# Editing a minibinder against a STAS/SEC14 domain-containing protein

The target was a STAS/SEC14 domain-containing protein from Actinomycetota.

Target sequence: MRCEWLEENGLRFLCVDYRGGLSKDEMLTLLEQQVGEVEAAGHGARVLILVDPNDRPHPDFLDAVKHAYRERMDPAGAKVAFVGVSGIGRSVVRGLQLMAGGLGALAFPARDKALEYLAR

Starting binder sequence: DAFAEARRLFNEAVRRLEAGEKTVDVTVPIPGEPGRTASARLTLEKARILADDDLTDEELEFLIRNFLTPN

Predicted starting complex, target first:
Amino acid sequence: MRCEWLEENGLRFLCVDYRGGLSKDEMLTLLEQQVGEVEAAGHGARVLILVDPNDRPHPDFLDAVKHAYRERMDPAGAKVAFVGVSGIGRSVVRGLQLMAGGLGALAFPARDKALEYLAR
Amino acid sequence: DAFAEARRLFNEAVRRLEAGEKTVDVTVPIPGEPGRTASARLTLEKARILADDDLTDEELEFLIRNFLTPN
């Protein structure tokens, strides 16, 4: 499963796995699943996002991410941690932080550091 | 150099926000597009992201092109 609720050390979080060379359409489908789960949780969902370090996002996916975070993730109070980000992917995470609403999105070098952040 | 000018303006925005301004409006050149600019209204947290000296020129260009408002 690429989008599922997990629990570790008392922390319940949504794990969303974008790795493995997904097509644009697969990534858009996964984004909708992610956002739907965040909204269904009400407010304050903790989200762990796994990405491949190598690829510039397709422009259509980037546009969809920007709209989804601004209009749905941030209003739902989501706290987001990214793992696997490198190169231009860091700029995507930083760009999300630039968006209005103060989205709590940070990138981490490892899953355990990301989960520590989400637990705070 | 568009990168140097953008970095200077973002660093100045950080200094003004640290000094007490609530927001700072910046207009920066778009790298590779002579005469074209992009703008943002920055809080301190946002200005620090753009002023980060760990940003490569490629990363800074990506942020300017995709997350600031073209003029």
């Amino acid at each position: 499963m690429r989008c599922e609720w997990l629990e570790e050390n008392g922390l319940r979080f949504l794990c969303v796995d974008y790795r493995g060379g997904l097509s644009k359409d697969e990534m858009l489908t996964l984004l909708e699943q992610q956002v739907g789960e965040v909204e269904a949780a009400g407010h304050g969902a903790r989200v762990l996002i796994l990405v491949d370090p190598n690829d510039r996002p397709h422009p259509d996916f980037l546009d969809a991410v920007k709209h989804a975070y601004r209009e749905r993730m941030d209003p739902a109070g989501a706290k987001v941690a990214f793992v696997g980000v490198s190169g231009i992917g860091r700029s995507v995470v930083r760009g999300l932080q630039l968006m209005a609403g103060g989205l709590g999105a940070l990138a981490f070098p490892a899953r355990d550091k990301a989960l520590e952040y989400l637990a705070r | 150099d568009a990168f140097a000018e953008a970095r200077r303006l973002f660093n100045e925005a950080v200094r003004r926000l640290e000094a007490g301004e609530k927001t700072v409006d910046v207009t920066v050149p778009i790298p590779g597009e002579p005469g074209r600019t992009a703008s943002a209204r920055l809080t301190l947290e946002k200005a620090r992201i753009l002023a980060d000296d760990d940003l490569t020129d490629e990363e800074l260009e990506f942020l300017i092109r995709n997350f600031l408002t073209p003029n």

All structures and binding outcomes described here were predicted by computation, not measured.

## Helix 3 and its surroundings

The first mutant, L63F/F67L, had a strongly unfavorable predicted effect on binding. In the starting design, binder L63 lay against target S91 and R94, while binder F67 rested on target K66, G95 and M99. The mutant could not be placed reliably on the target, so its new contacts were unknown. Swapping a leucine and a phenylalanine preserved overall hydrophobicity, which suggested that shape mattered at one or both sites. The starting design remained the current lead.

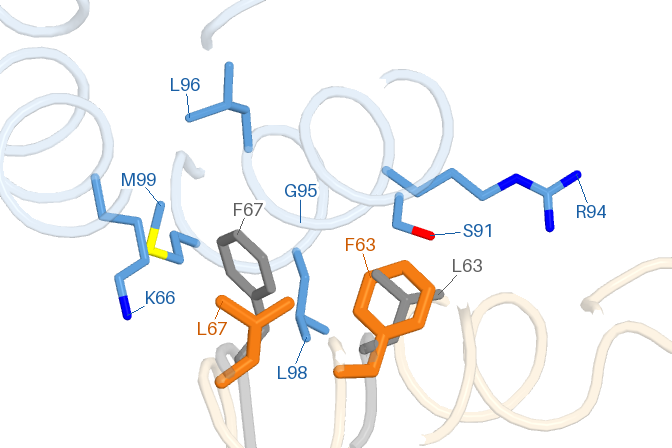
Binder edits L63F/F67L with target K66, S91, R94, G95, L98 and M99, showing old side chains in gray, new ones in orange and target residues in blue. Here and below, any dashes link polar atoms that lie close in one sampled model; the text goes by what most predictions agree on, which may be fewer bonds.

According to the prediction, D54E made the binder no better or worse at holding the target. Binder D54 sat in the loop before helix 3 and made no lasting contact with the target, nor did the glutamate that replaced it. Lengthening the side chain while keeping its charge probably changed little at the interface. The edit was not kept.

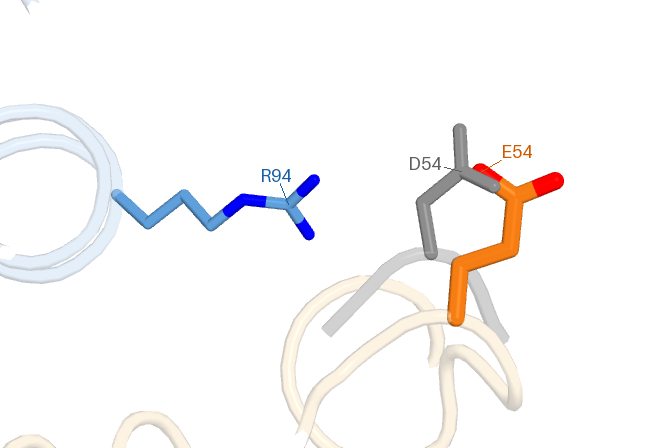
Binder edit D54E, shown with target R94.

For binding to the target, L50M/N66I was predicted to be highly detrimental. Binder L50, in helix 2, had leaned on target L98. Binder N66, in helix 3, had touched target L62 and formed a backbone hydrogen bond with target K66. With a more flexible methionine at one site and a branched, nonpolar isoleucine at the other, no dependable bound arrangement emerged. Either edit could have been responsible, and both were dropped.

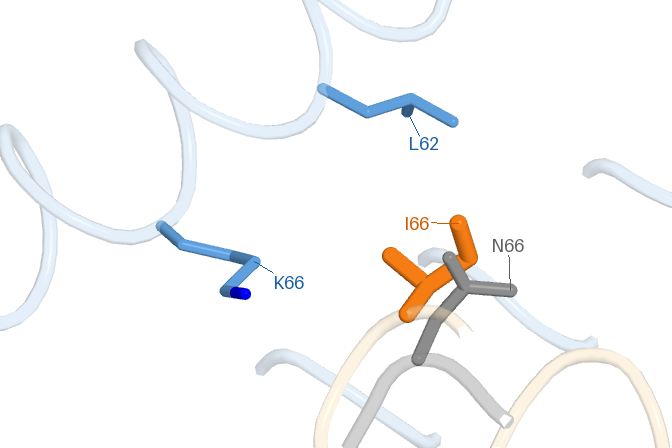
Binder edit N66I beside target L62 and K66.

The computed effect of N66T on binding was unfavorable. Threonine preserved the backbone hydrogen bond with target K66 but lost the asparagine's packing against target L62. Like isoleucine, threonine branches close to the backbone, a shape that may have suited this helical position poorly. The current lead kept N66.

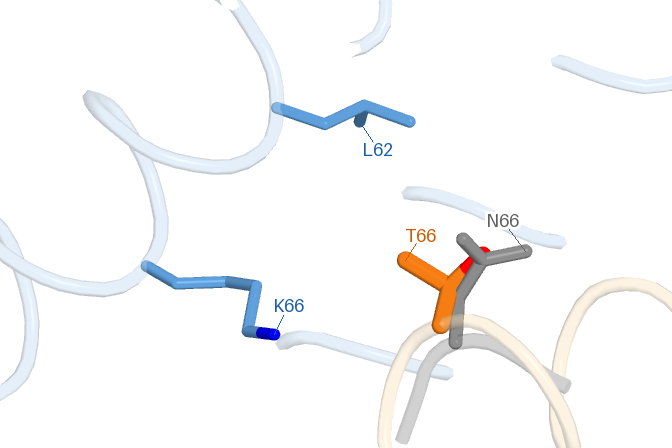
Binder edit N66T beside target L62 and K66.

According to the prediction, L63Y made the binder much worse at holding the target. The leucine had fitted against target S91 and R94, whereas the tyrosine mutant yielded no trustworthy complex. The space against this target helix was probably too tight for an aromatic ring. That reading also fitted the earlier mutant containing L63F, although it did not clear F67L of a role. Leucine stayed.

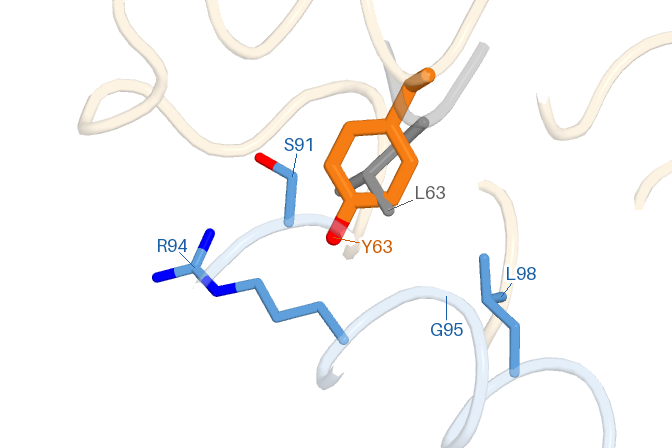
Binder edit L63Y with target S91, R94, G95 and L98.

## The patch around target I88 and V92

For binding to the target, F62Y was predicted to be beneficial. Binder F62, in helix 3, had nestled among target L62, I88, S91 and V92, and tyrosine retained all of these neighbors. Elsewhere, binder F67 gained a contact with target V92. The added hydroxyl showed no hydrogen bond to the target, so the benefit may have come from a subtle reseating of the helix on this mostly nonpolar patch. The F62Y mutant became the current lead.

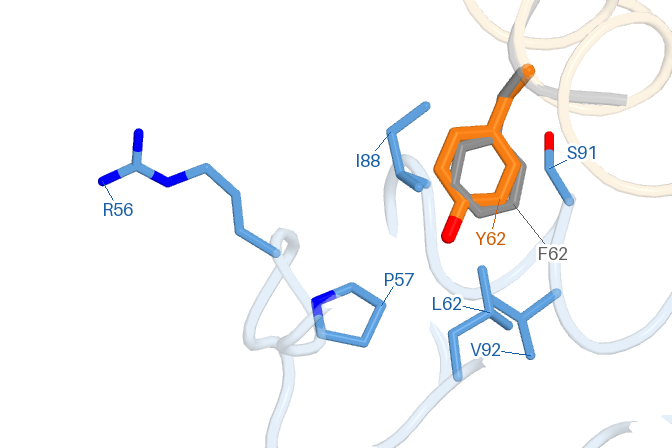
Binder edit F62Y among target R56, P57, L62, I88, S91 and V92.

Y62W/N66K had a strongly unfavorable effect on modelled binding. Binder Y62 and N66 had both touched target L62, with the tyrosine also covering target I88, S91 and V92. The mutant's position on the target was too uncertain for contacts to be read. Tryptophan may have been too large for the patch, or the new lysine may have been repelled by target K66, but the pair did not distinguish these possibilities. Neither edit was carried forward.

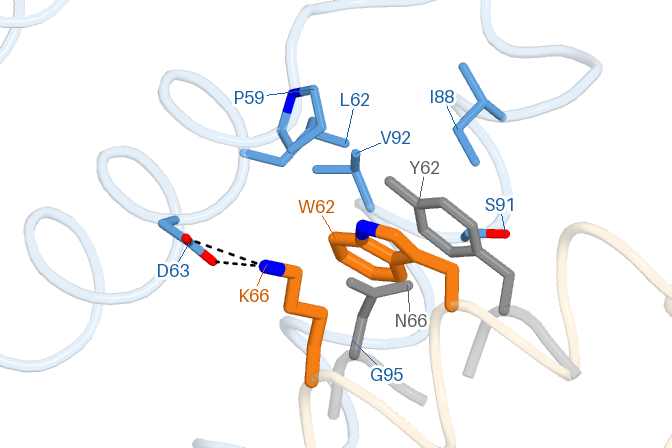
Binder edits Y62W/N66K with target L62, D63, I88, S91 and V92.

## Charged side chains and their nonpolar neighbors

According to the prediction, D52E/E59K left the binder about as good at holding the target as the current lead. In the binder's loop, E52 maintained the salt bridge that D52 had made with target R94, although L55 lost its contact with that arginine. In helix 3, binder E59 had formed a salt bridge with target R90 and a backbone hydrogen bond with target S91, whereas lysine only grazed target G87, I88 and S91. Either the lost interactions contributed little or the edits offset each other. The current lead was unchanged.

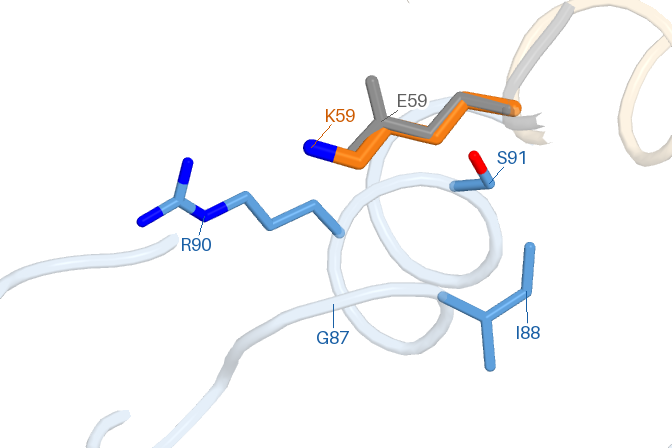
Binder edit E59K near target G87, I88, R90 and S91.

For binding to the target, K46I was computed to be detrimental. Binder K46, in helix 2, had lain along target L98 and donated a hydrogen bond to its backbone. Isoleucine touched target L98 and G101 without that bond, and binder I49 lost its own contact with target L98. One possible explanation was that a stiff, branched side chain disturbed how helix 2 sat on the target. The edit was discarded.

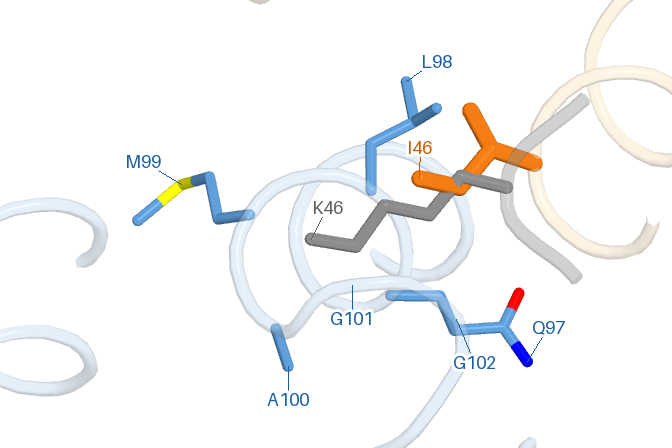
Binder edit K46I alongside target residues Q97 through G102.

The predicted effect of E58F on binding was unfavorable. Binder E58, in helix 3, had paired with target R56 in the starting design and rested against target I88 in the current lead. Phenylalanine merely brushed that isoleucine. The edit apparently gave up a charge suited to the nearby arginine without earning useful nonpolar packing in return, and E58 was retained.

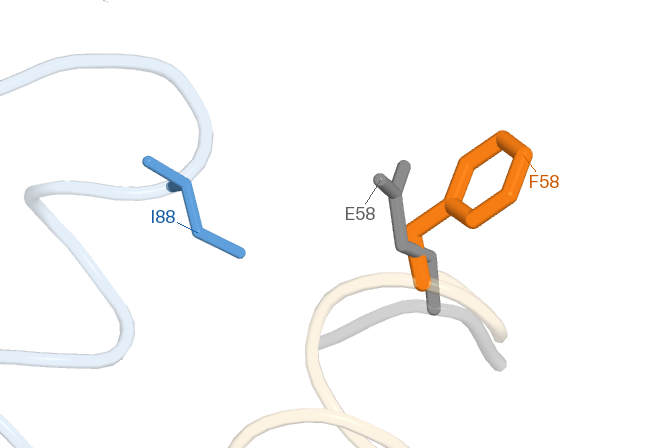
Binder edit E58F next to target I88.

According to the prediction, Y62E made the binder far worse at holding the target. The tyrosine ring had covered target L62, I88, S91 and V92, and with glutamate there the binder had no credible placement. Burying a charge against nonpolar side chains is costly, and this probably compounded the loss of the ring. The current lead kept Y62.

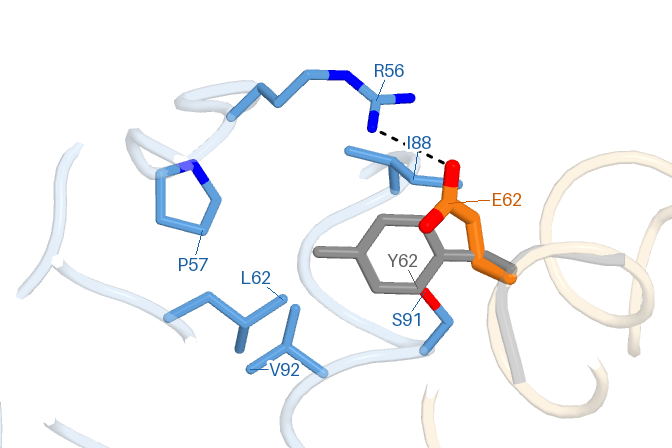
Binder edit Y62E among target R56, P57, L62, I88, S91 and V92.

For binding to the target, I49L/E59Q was predicted to be beneficial. In helix 2, binder I49 had touched target R94, Q97 and L98. Leucine stayed against target Q97 and L98 and made a backbone hydrogen bond with target R94, while binder D52 gained packing against the same arginine.

At binder position 59, glutamine gave up the salt bridge with target R90 but kept the backbone hydrogen bond with target S91. It also settled against target G87 and hydrogen-bonded to its backbone. An amide can donate a hydrogen bond where a carboxylate cannot, which offered a plausible source of the gain, but neither edit was tested alone. Both entered the current lead, joining F62Y.

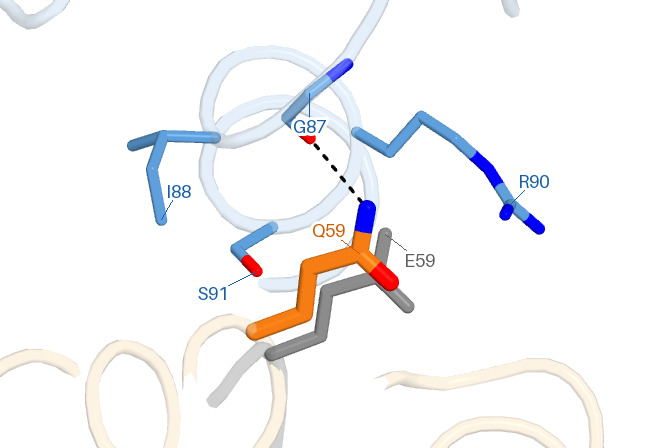
Binder edit E59Q near target G87, I88, R90 and S91.

## Helix 2 and the surface around target L98

E45A had a neutral effect on predicted binding. Neither the glutamate nor the alanine at this helix 2 position engaged the target consistently. Both residues are comfortable in helices, so the exchange probably cost little in structure either. The edit was not adopted.

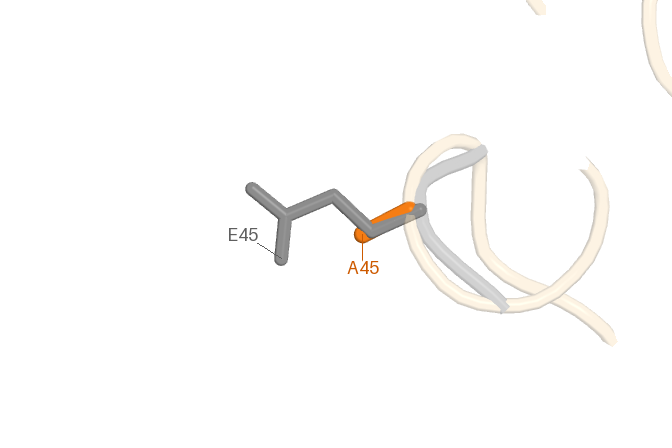
Binder edit E45A, with no target residue near enough to be drawn.

According to the prediction, K46G made the binder better at holding the target. The lysine's packing against target L98 and its hydrogen bond to that residue's backbone both disappeared, leaving glycine with only a glancing contact. The contacts alone did not explain the gain. Taken with K46I, the result suggested that the hydrogen bond was dispensable and that removing bulk might let helix 2 sit more comfortably, despite glycine's usual cost to helix stability. K46G was added to the current lead.

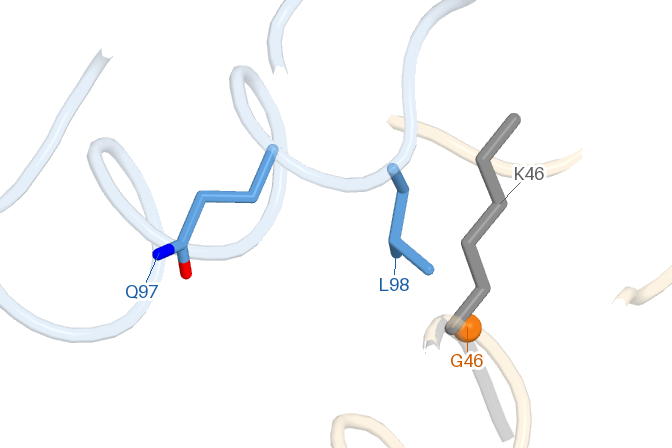
Binder edit K46G beside target Q97 and L98.

For binding to the target, E45R/L49E was modelled as severely detrimental. Binder E45 had only skimmed target L103, and arginine made similarly faint contact with target Q97 and G102. At binder position 49, glutamate kept the backbone hydrogen bond with target R94 and added a salt bridge to it, but lost the leucine's packing against target Q97. The new salt bridge thus did not ensure a better design, though the damage could not be assigned to one edit. Both were rejected.

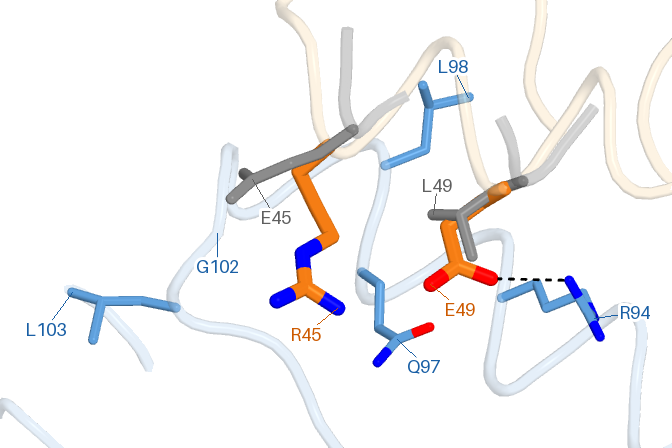
Binder edits E45R/L49E with target R94, Q97, L98, G102 and L103.

The computed effect of L49Q on binding was unfavorable. Glutamine retained the backbone hydrogen bond with target R94 and also bonded to it through its side chain, but the packing against target Q97 was again lost. This single edit suggested that nonpolar packing at binder position 49 was worth more than an added polar interaction. L49 stayed in the current lead.

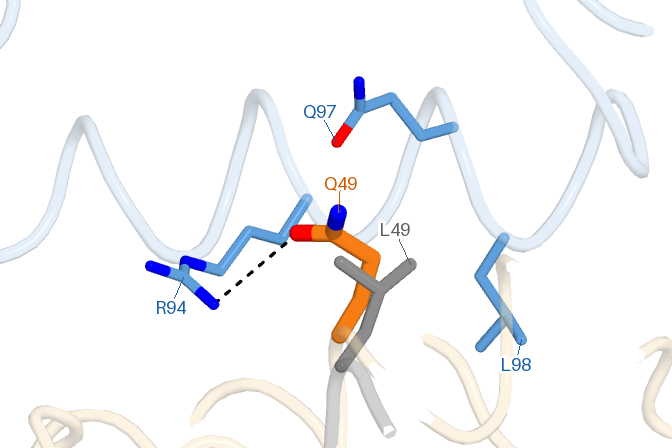
Binder edit L49Q with target R94, Q97 and L98.

According to the prediction, E45D made the binder much worse at holding the target. The glutamate's faint contact with target L103 gave way to no persistent contact, while binder L49 gained packing against target R94. These small shifts did not account for so large a loss. Aspartate favors helices less than glutamate or alanine does, so it may have unsettled helix 2, especially with glycine now next to it. The edit was dropped.

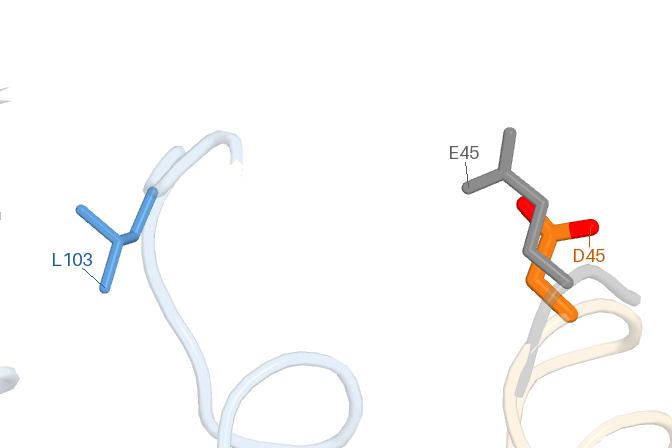
Binder edit E45D, shown with target L103.

## The polar site at target G87 and R90

For binding to the target, Q59Y was predicted to be highly detrimental. In the current lead, binder Q59 hydrogen-bonded to target R90 and to the backbone of target G87. Tyrosine kept the backbone hydrogen bond with target S91 but replaced the glutamine's side-chain bonds with packing against target G87 and I88. Because the earlier mutant with lysine here had lacked such bonds at little apparent cost, a poor fit of the bulky ring may have contributed. Q59 was retained.

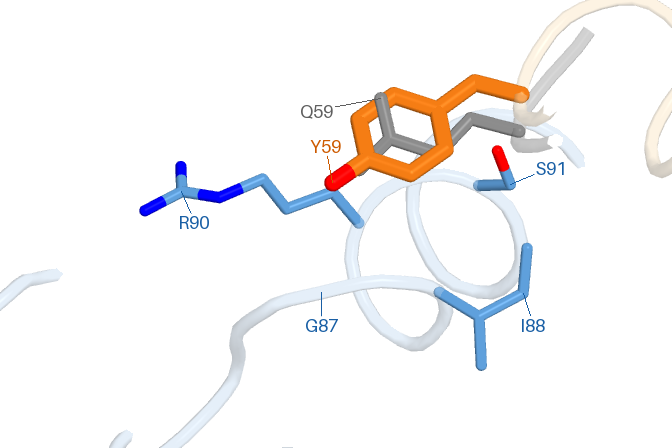
Binder edit Q59Y near target G87, I88, R90 and S91.

## The interface as a whole

The best design overall carried K46G/I49L/E59Q/F62Y. Its predicted binding was far better than that of the starting design, and its interface was modelled with confidence.

Final binder sequence: DAFAEARRLFNEAVRRLEAGEKTVDVTVPIPGEPGRTASARLTLEGARLLADDDLTDEQLEYLIRNFLTPN

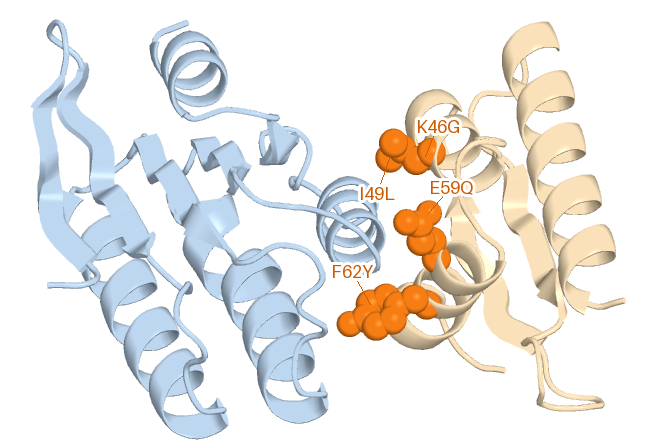
The whole final complex, with the target in pale blue, the binder in pale orange and the side chains that differ from the start as orange spheres.

The predictions favored an interface built around binder helix 3. Position 62 did best with tyrosine, ahead of phenylalanine, over target L62, I88, S91 and V92. Beside it, binder L63 fitted against target S91 and R94, binder N66 met target L62 and K66, and binder F67 spread across target L62, K66, V92, G95 and M99. The preferred design surrounded this core with polar partners: binder E58 for target R56, binder Q59 for target G87 and R90, and an acidic residue at binder position 52 for target R94, which binder L55 also touched. In helix 2, it had glycine at position 46 and leucines at 49 and 50 against target Q97 and L98, although the gain from L49 and Q59 was seen only as a pair.

The predictions argued against aromatic rings at binder positions 58, 59 and 63, a negative charge at 62, polar replacements at 49, side chains branched near the backbone at 46 and 66, and aspartate at 45. Overall, they favored closely fitting nonpolar side chains along the target helix from I88 to L98, bordered by acids and amides, over added bulk or polar bonds gained at the expense of that packing.